# Mutating a minibinder against a thioredoxin-like protein

The target is a thioredoxin-like fold domain-containing protein from Pedobacter ginsenosidimutans, possibly just one domain of it.

Target sequence: MLSGCADHNQYMDELTYKQLTKIGHSDDILLVYYFDGDCSMCLAKVKAIEKYTSAAKSGLSPVFIAKTMNPQVMHFNLAQLNVKSAVYQERHNEFEKAIVFNKITKINPKRVVTEFNEAEIAQ

Starting minibinder, 64 residues: QPFNFNSLAALLRILRALKQQAKNFKKLRKKLGKDFDKNPELRAKERDSKANYRVVRAKVRAAQ

The site on the target has two parts. One is a helical stretch carrying Q72, V73, H75, F76, N77, A79 and Q80, preceded by loop residues M69 and N70. The other runs from D36 on a strand, through D38 and C39 in a loop, to helical S40 and L43. The binder meets this surface with its N-terminal loop, helix 1 and helix 3.

Each design is made from the best design so far and compared with it. All structures, gains, losses and ties are computed rather than measured.

## K59M

Is the K59M variant worse at binding than the starting design? No, it is predicted to be about equivalent.

Binder K59, on helix 3, rests against target F76, and methionine does the same. This suggests that the contact relies on lysine's hydrocarbon stem more than its charge. The starting design stays.

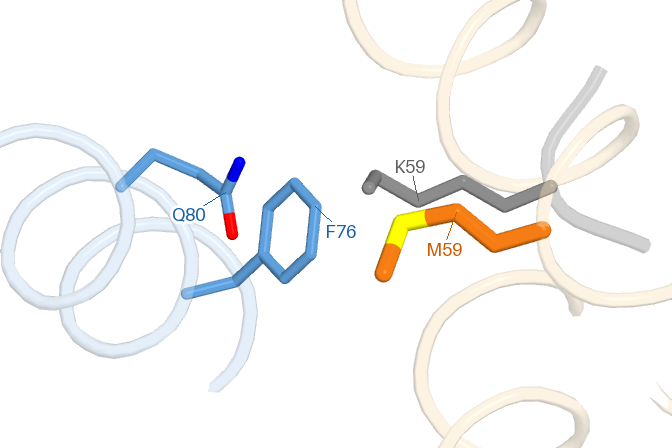
K59M beside target F76 and Q80, with the old side chain gray, the new one orange and target residues blue. Here and below, any dashes link polar atoms that lie close in one sampled model; the description keeps to bonds found in a majority of the models.

## K45R

How does K45R affect binding? Negatively, according to the prediction.

On helix 3, binder K45 forms a salt bridge with target D36 and touches D38. Arginine keeps the positive charge, but the variant cannot be placed reliably. Its longer, broader side chain may fit this acidic patch less well. K45 is kept.

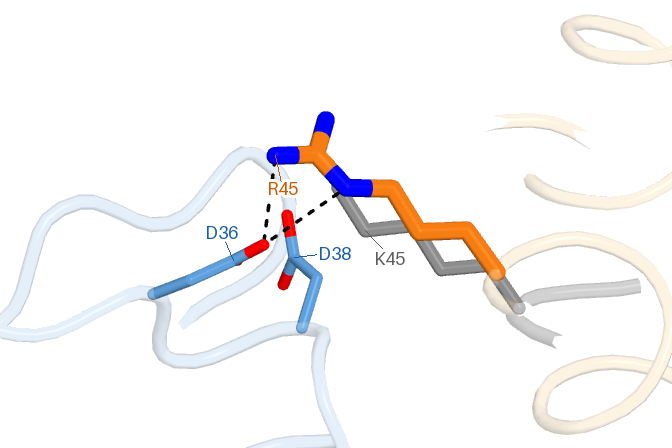
K45R with target D36 and D38.

## D48L

Does D48L improve the fit at the interface? No, predicted binding worsens.

Binder D48, also on helix 3, hydrogen-bonds to the backbone and side chain of target S40. Leucine's side chain cannot make those bonds, and no dependable bound structure emerges. It may give up the polar contacts without supplying enough packing in return, and it is dropped.

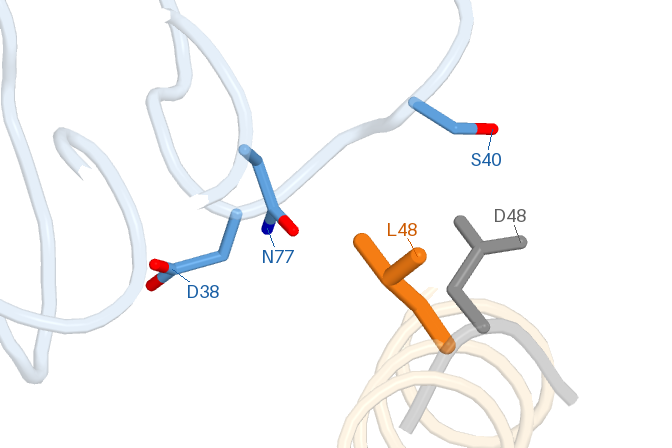
D48L with target D38, S40 and N77.

## V60I

Is V60I worse at binding than the best design so far? No, it is predicted to be better.

Neither valine nor isoleucine at this helix 3 position stays in contact with the target. Elsewhere, binder N52 gains a hydrogen bond to target N77. The larger side chain might adjust how the helix sits, but no direct contact explains the gain. V60I is carried forward.

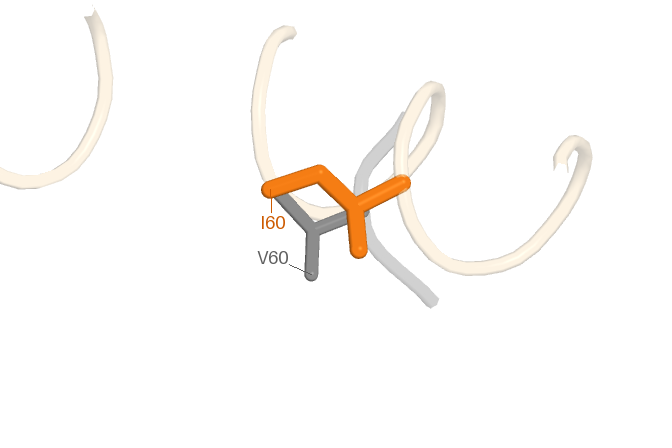
V60I, with no target residue close enough to draw.

## Q21Y

What is the impact of Q21Y on binding? Strongly negative, the prediction says.

Binder Q21, on helix 1, lies against N70 in the target's loop. With tyrosine, the binding arrangement becomes uncertain. A rigid, bulky ring may be hard to accommodate where a flexible chain fits. Q21 stays.

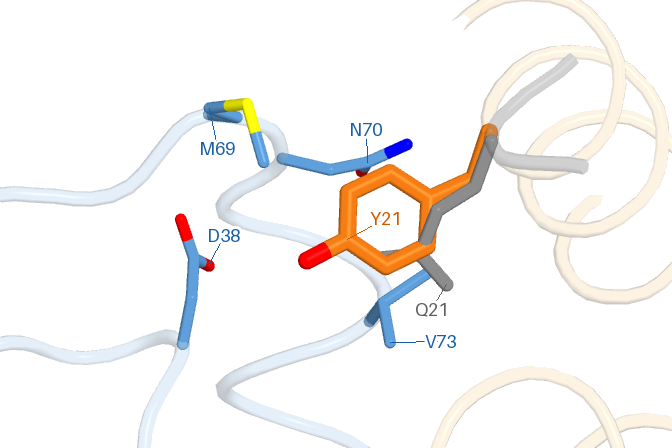
Q21Y with target D38, M69, N70 and V73.

## D48F

Does D48F make the surfaces more complementary? Yes, predicted binding improves.

Binder residue 48 trades hydrogen bonding with target S40 for packing across D38, C39, S40, L43 and N77. Binder A17 also gains a backbone hydrogen bond with target N70, while binder N52 loses its bond to target N77. Since leucine fares worse here, hydrophobicity alone seems insufficient: the broad ring probably spans the two parts of the site better. D48F joins V60I.

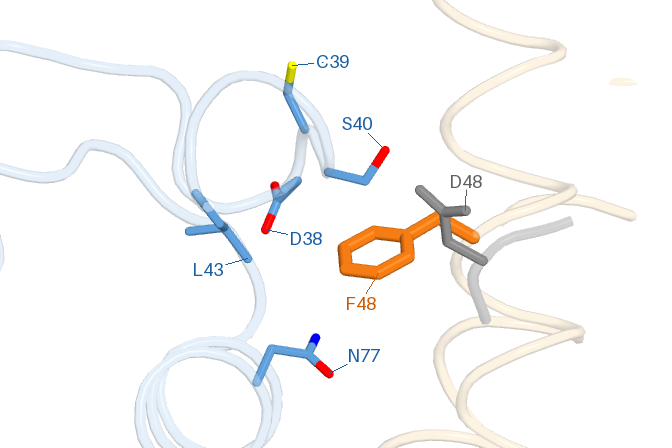
D48F with target D38, C39, S40, L43 and N77.

## A17G

Does the A17G variant bind less well than the best design so far? Yes, it is predicted to be worse.

The backbone hydrogen bond between this helix 1 residue and target N70 survives, so the contacts don't explain the loss. Glycine's flexibility may make the helix less stable. The design is set aside.

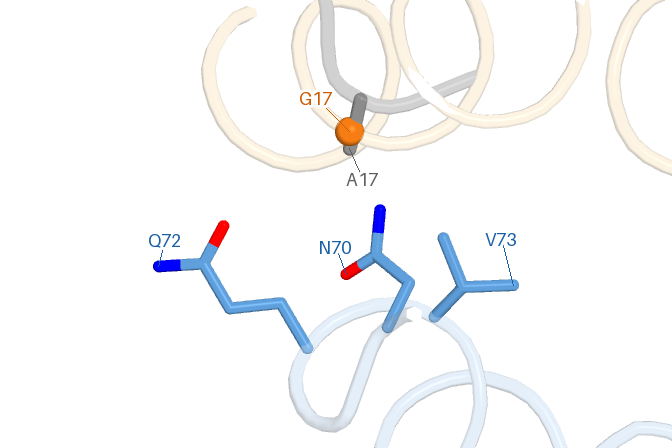
A17G with target N70, Q72 and V73.

## I14M, F48W and K59F

How do I14M, F48W and K59F together affect binding? The predicted effect is strongly negative.

Beforehand, binder I14 on helix 1 touches target Q72 and F76, binder F48 covers the patch around target S40, and binder K59 leans on target F76. Afterward, the complex cannot be modelled with confidence. Tryptophan might be too large for its patch, or the other mutations might crowd F76, but none can be blamed individually. All are dropped.

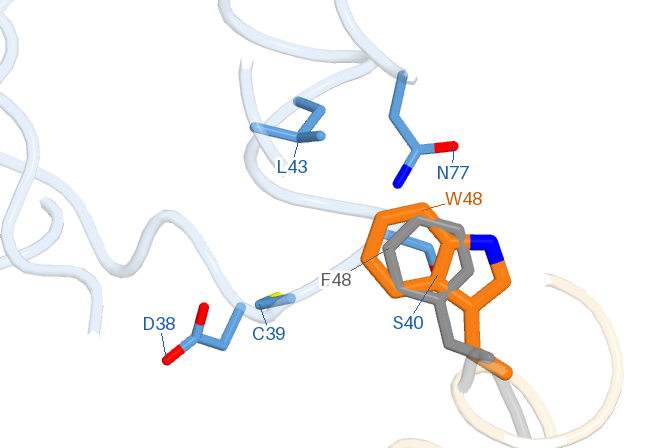
F48W with target D38, C39, S40, L43 and N77.

## F48Y

Does F48Y improve the match with the target? No, computed binding worsens.

Tyrosine keeps the ring's contacts with target S40, L43 and N77 and adds a hydrogen bond to N77, but loses touch with D38 and C39. The hydroxyl probably shifts the ring, costing more in packing than the bond repays. Binder F48 stays.

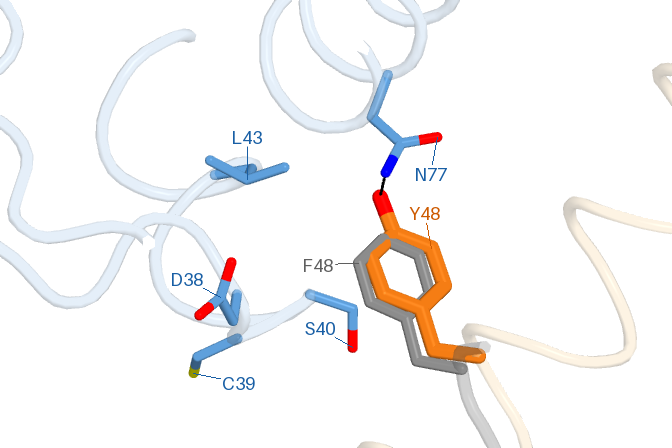
F48Y with target D38, C39, S40, L43 and N77.

## F3M, F5I and L18M

Is the variant with F3M, F5I and L18M a weaker binder? No, it is predicted to be roughly equivalent.

In the binder's loop, residue 3 extends its reach from target H75 to Q72 and F76 as well. Binder residue 5 keeps target F76 and A79 but exchanges H75 for Q80. On helix 1, residue 18 keeps target V73 and adds F76.

Elsewhere, binder P2 meets target K84, binder N52 regains its hydrogen bond to target N77, and binder F48 loses target C39. These hydrophobic positions may be tolerant, or gains and losses may cancel. The mutations are not kept.

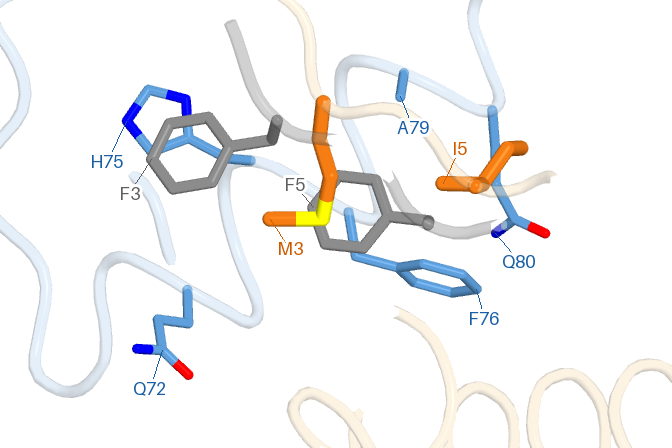
F5I and F3M with target Q72, H75, F76, A79 and Q80.

## N52T

How would you describe the impact of N52T on binding? Strongly positive, by prediction.

In the best design so far, N52 on helix 3 only grazes target V73 and N77. Threonine settles against target F76 and N77 and hydrogen-bonds to N77. Its methyl and hydroxyl groups seem well suited to an aromatic ring next to an amide.

On helix 1, binder Q21 gains contact with target V73 and binder F25 with target M69, although binder A17 loses its backbone bond with target N70. N52T is carried forward with D48F and V60I.

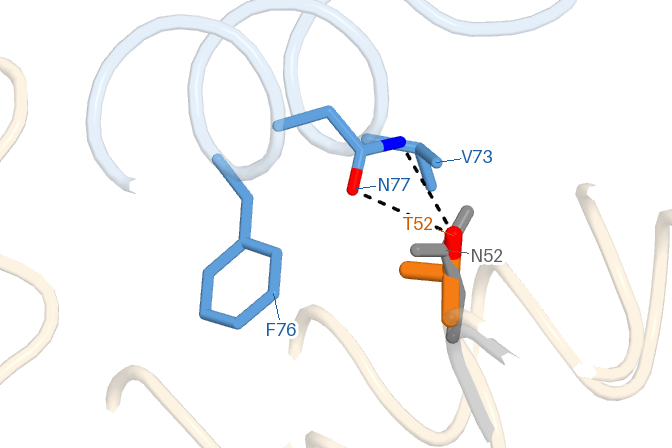
N52T with target V73, F76 and N77.

## E41D

Does E41D improve complementarity? No, predicted binding is essentially unchanged.

The mutation shortens an acidic side chain on the binder's helix 3 and preserves its charge. Neither version makes lasting contact with the target, which probably explains the tie. E41 stays.

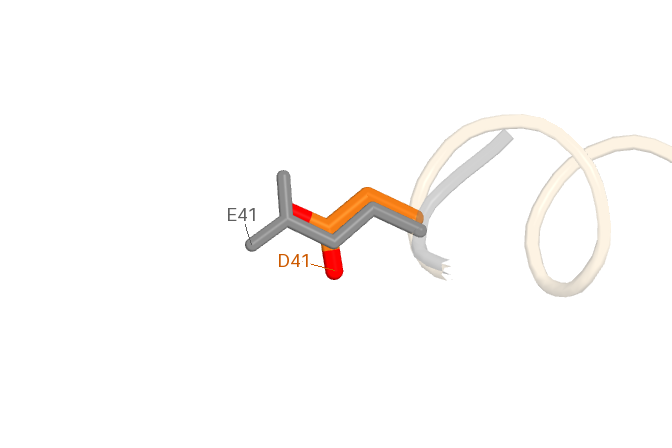
E41D, with no target residue near enough to show.

## I14S

Is I14S worse at binding than the best design so far? No, the two are predicted to be about equal.

Binder I14 lies against target Q72 and F76, whereas serine hydrogen-bonds to Q72. Binder A17 gains contact with target Q72 and a backbone bond with N70. Meanwhile, packing is lost between binder Q21 and target V73, and between binder T52 and target N77. The new contacts may offset the lost ones, so a large hydrophobic residue does not appear essential here. I14 is retained.

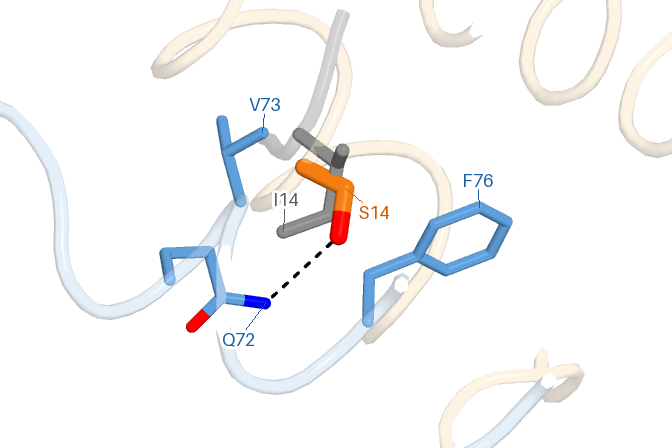
I14S with target Q72, V73 and F76.

## I14E

What does I14E do to binding? It causes a large predicted loss.

Glutamate still touches target Q72 and F76 and adds a hydrogen bond to Q72. Binder R13 and A17 gain backbone bonds with target Q72 and N70 respectively, and A17 also meets Q72. These contacts don't account for the loss. One possibility is the cost of partly burying a charge beside F76, which neutral serine would avoid. The mutation is dropped.

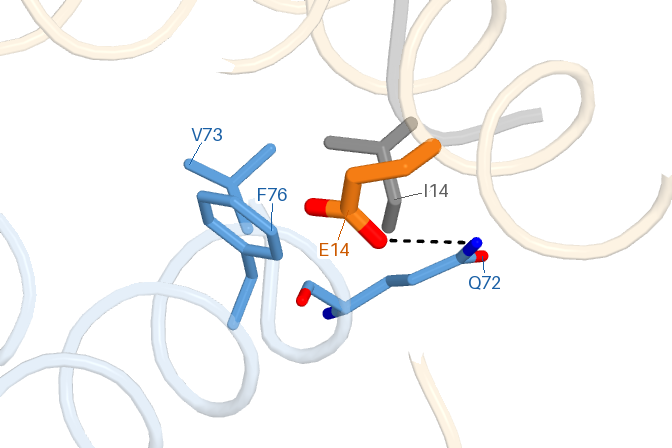
I14E with target Q72, V73 and F76.

## I14H

Does I14H give a better fit to the target? No, predicted binding is far worse.

Histidine keeps contact with target F76 but not Q72. Binder A17 gains its backbone bond with target N70, while V55 on helix 3 loses contact with target F76. A rigid polar ring may disturb the packing around F76 in a way that small serine does not. I14 stays.

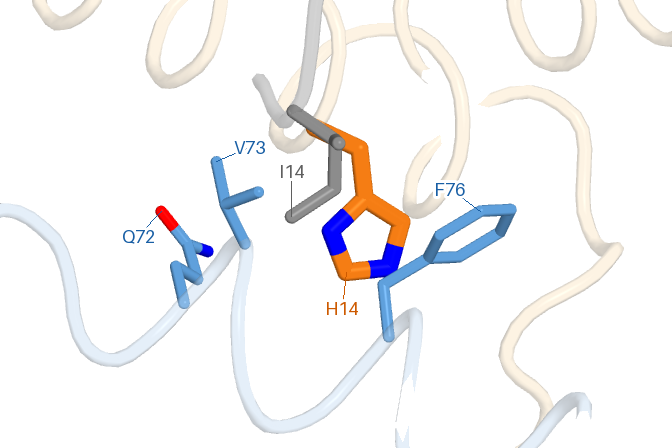
I14H with target Q72, V73 and F76.

## F3Y, A17G and Q21M

Is the variant with F3Y, A17G and Q21M worse at binding? No, it is predicted to be better.

In the best design so far, binder F3 has no stable target contact, whereas tyrosine rests on target H75. Binder Q21 touches target V73, and methionine extends this to M69 and N70, plausibly because a flexible, nonpolar chain can follow the loop's shape. Binder residue 17 only brushes target N70 and V73, as either alanine or glycine.

All three are carried forward, but none can be credited separately. A17G is unfavorable alone in an earlier design, so it may simply be tolerated here.

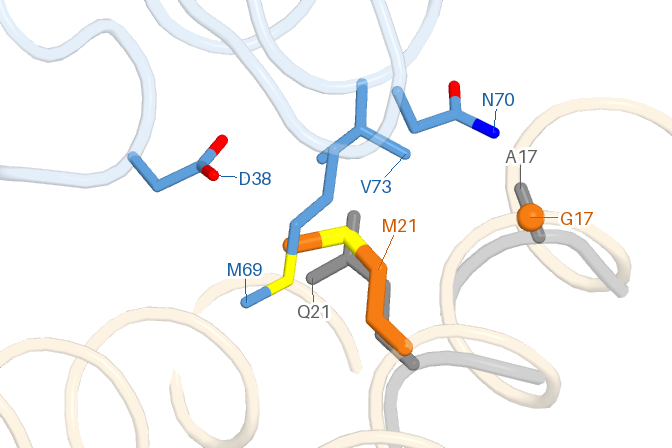
Q21M and A17G with target D38, M69, N70 and V73.

## The resulting design

The best design overall carries F3Y, A17G, Q21M, D48F, N52T and V60I. It is predicted to bind far better than the start, and its interface is modelled with confidence.

Final sequence: QPYNFNSLAALLRILRGLKQMAKNFKKLRKKLGKDFDKNPELRAKERFSKATYRVVRAKIRAAQ

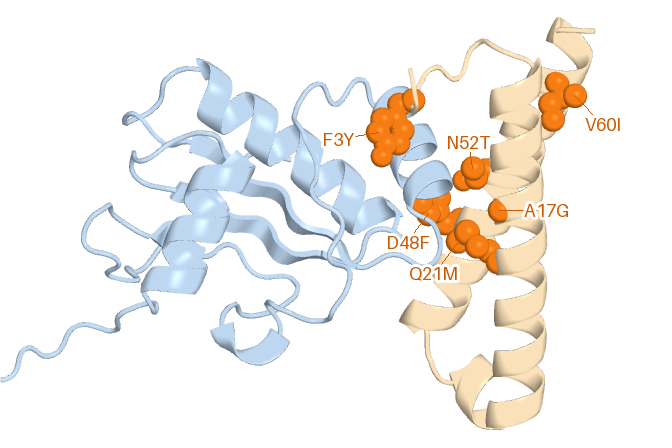
The final complex, with the target pale blue, the binder pale orange and side chains that differ from the start as orange spheres.

## What this target wants from a binder

The predictions favor largely nonpolar packing around target V73 and F76, supplied by binder F5, I14, L18, V55, V56 and K59. Around this core, binder Y3 meets target H75, and binder M21 and F25 cover target M69.

The clearest preferences lie on helix 3: lysine at 45 to pair with target D36, phenylalanine at 48 to span the patch from target D38 to N77, and threonine at 52 to touch target F76 while bonding to N77. Isoleucine at 60 is also favored, despite having no steady target contact.

They disfavor arginine at 45, leucine or tyrosine at 48, tyrosine at 21 and glycine at 17 as a lone mutation. Position 14 accepts isoleucine or serine, but glutamate and histidine carry large predicted penalties. An added hydrogen bond is not enough in itself: the predictions seem to favor side chains whose shape and polarity both suit the surface they cover.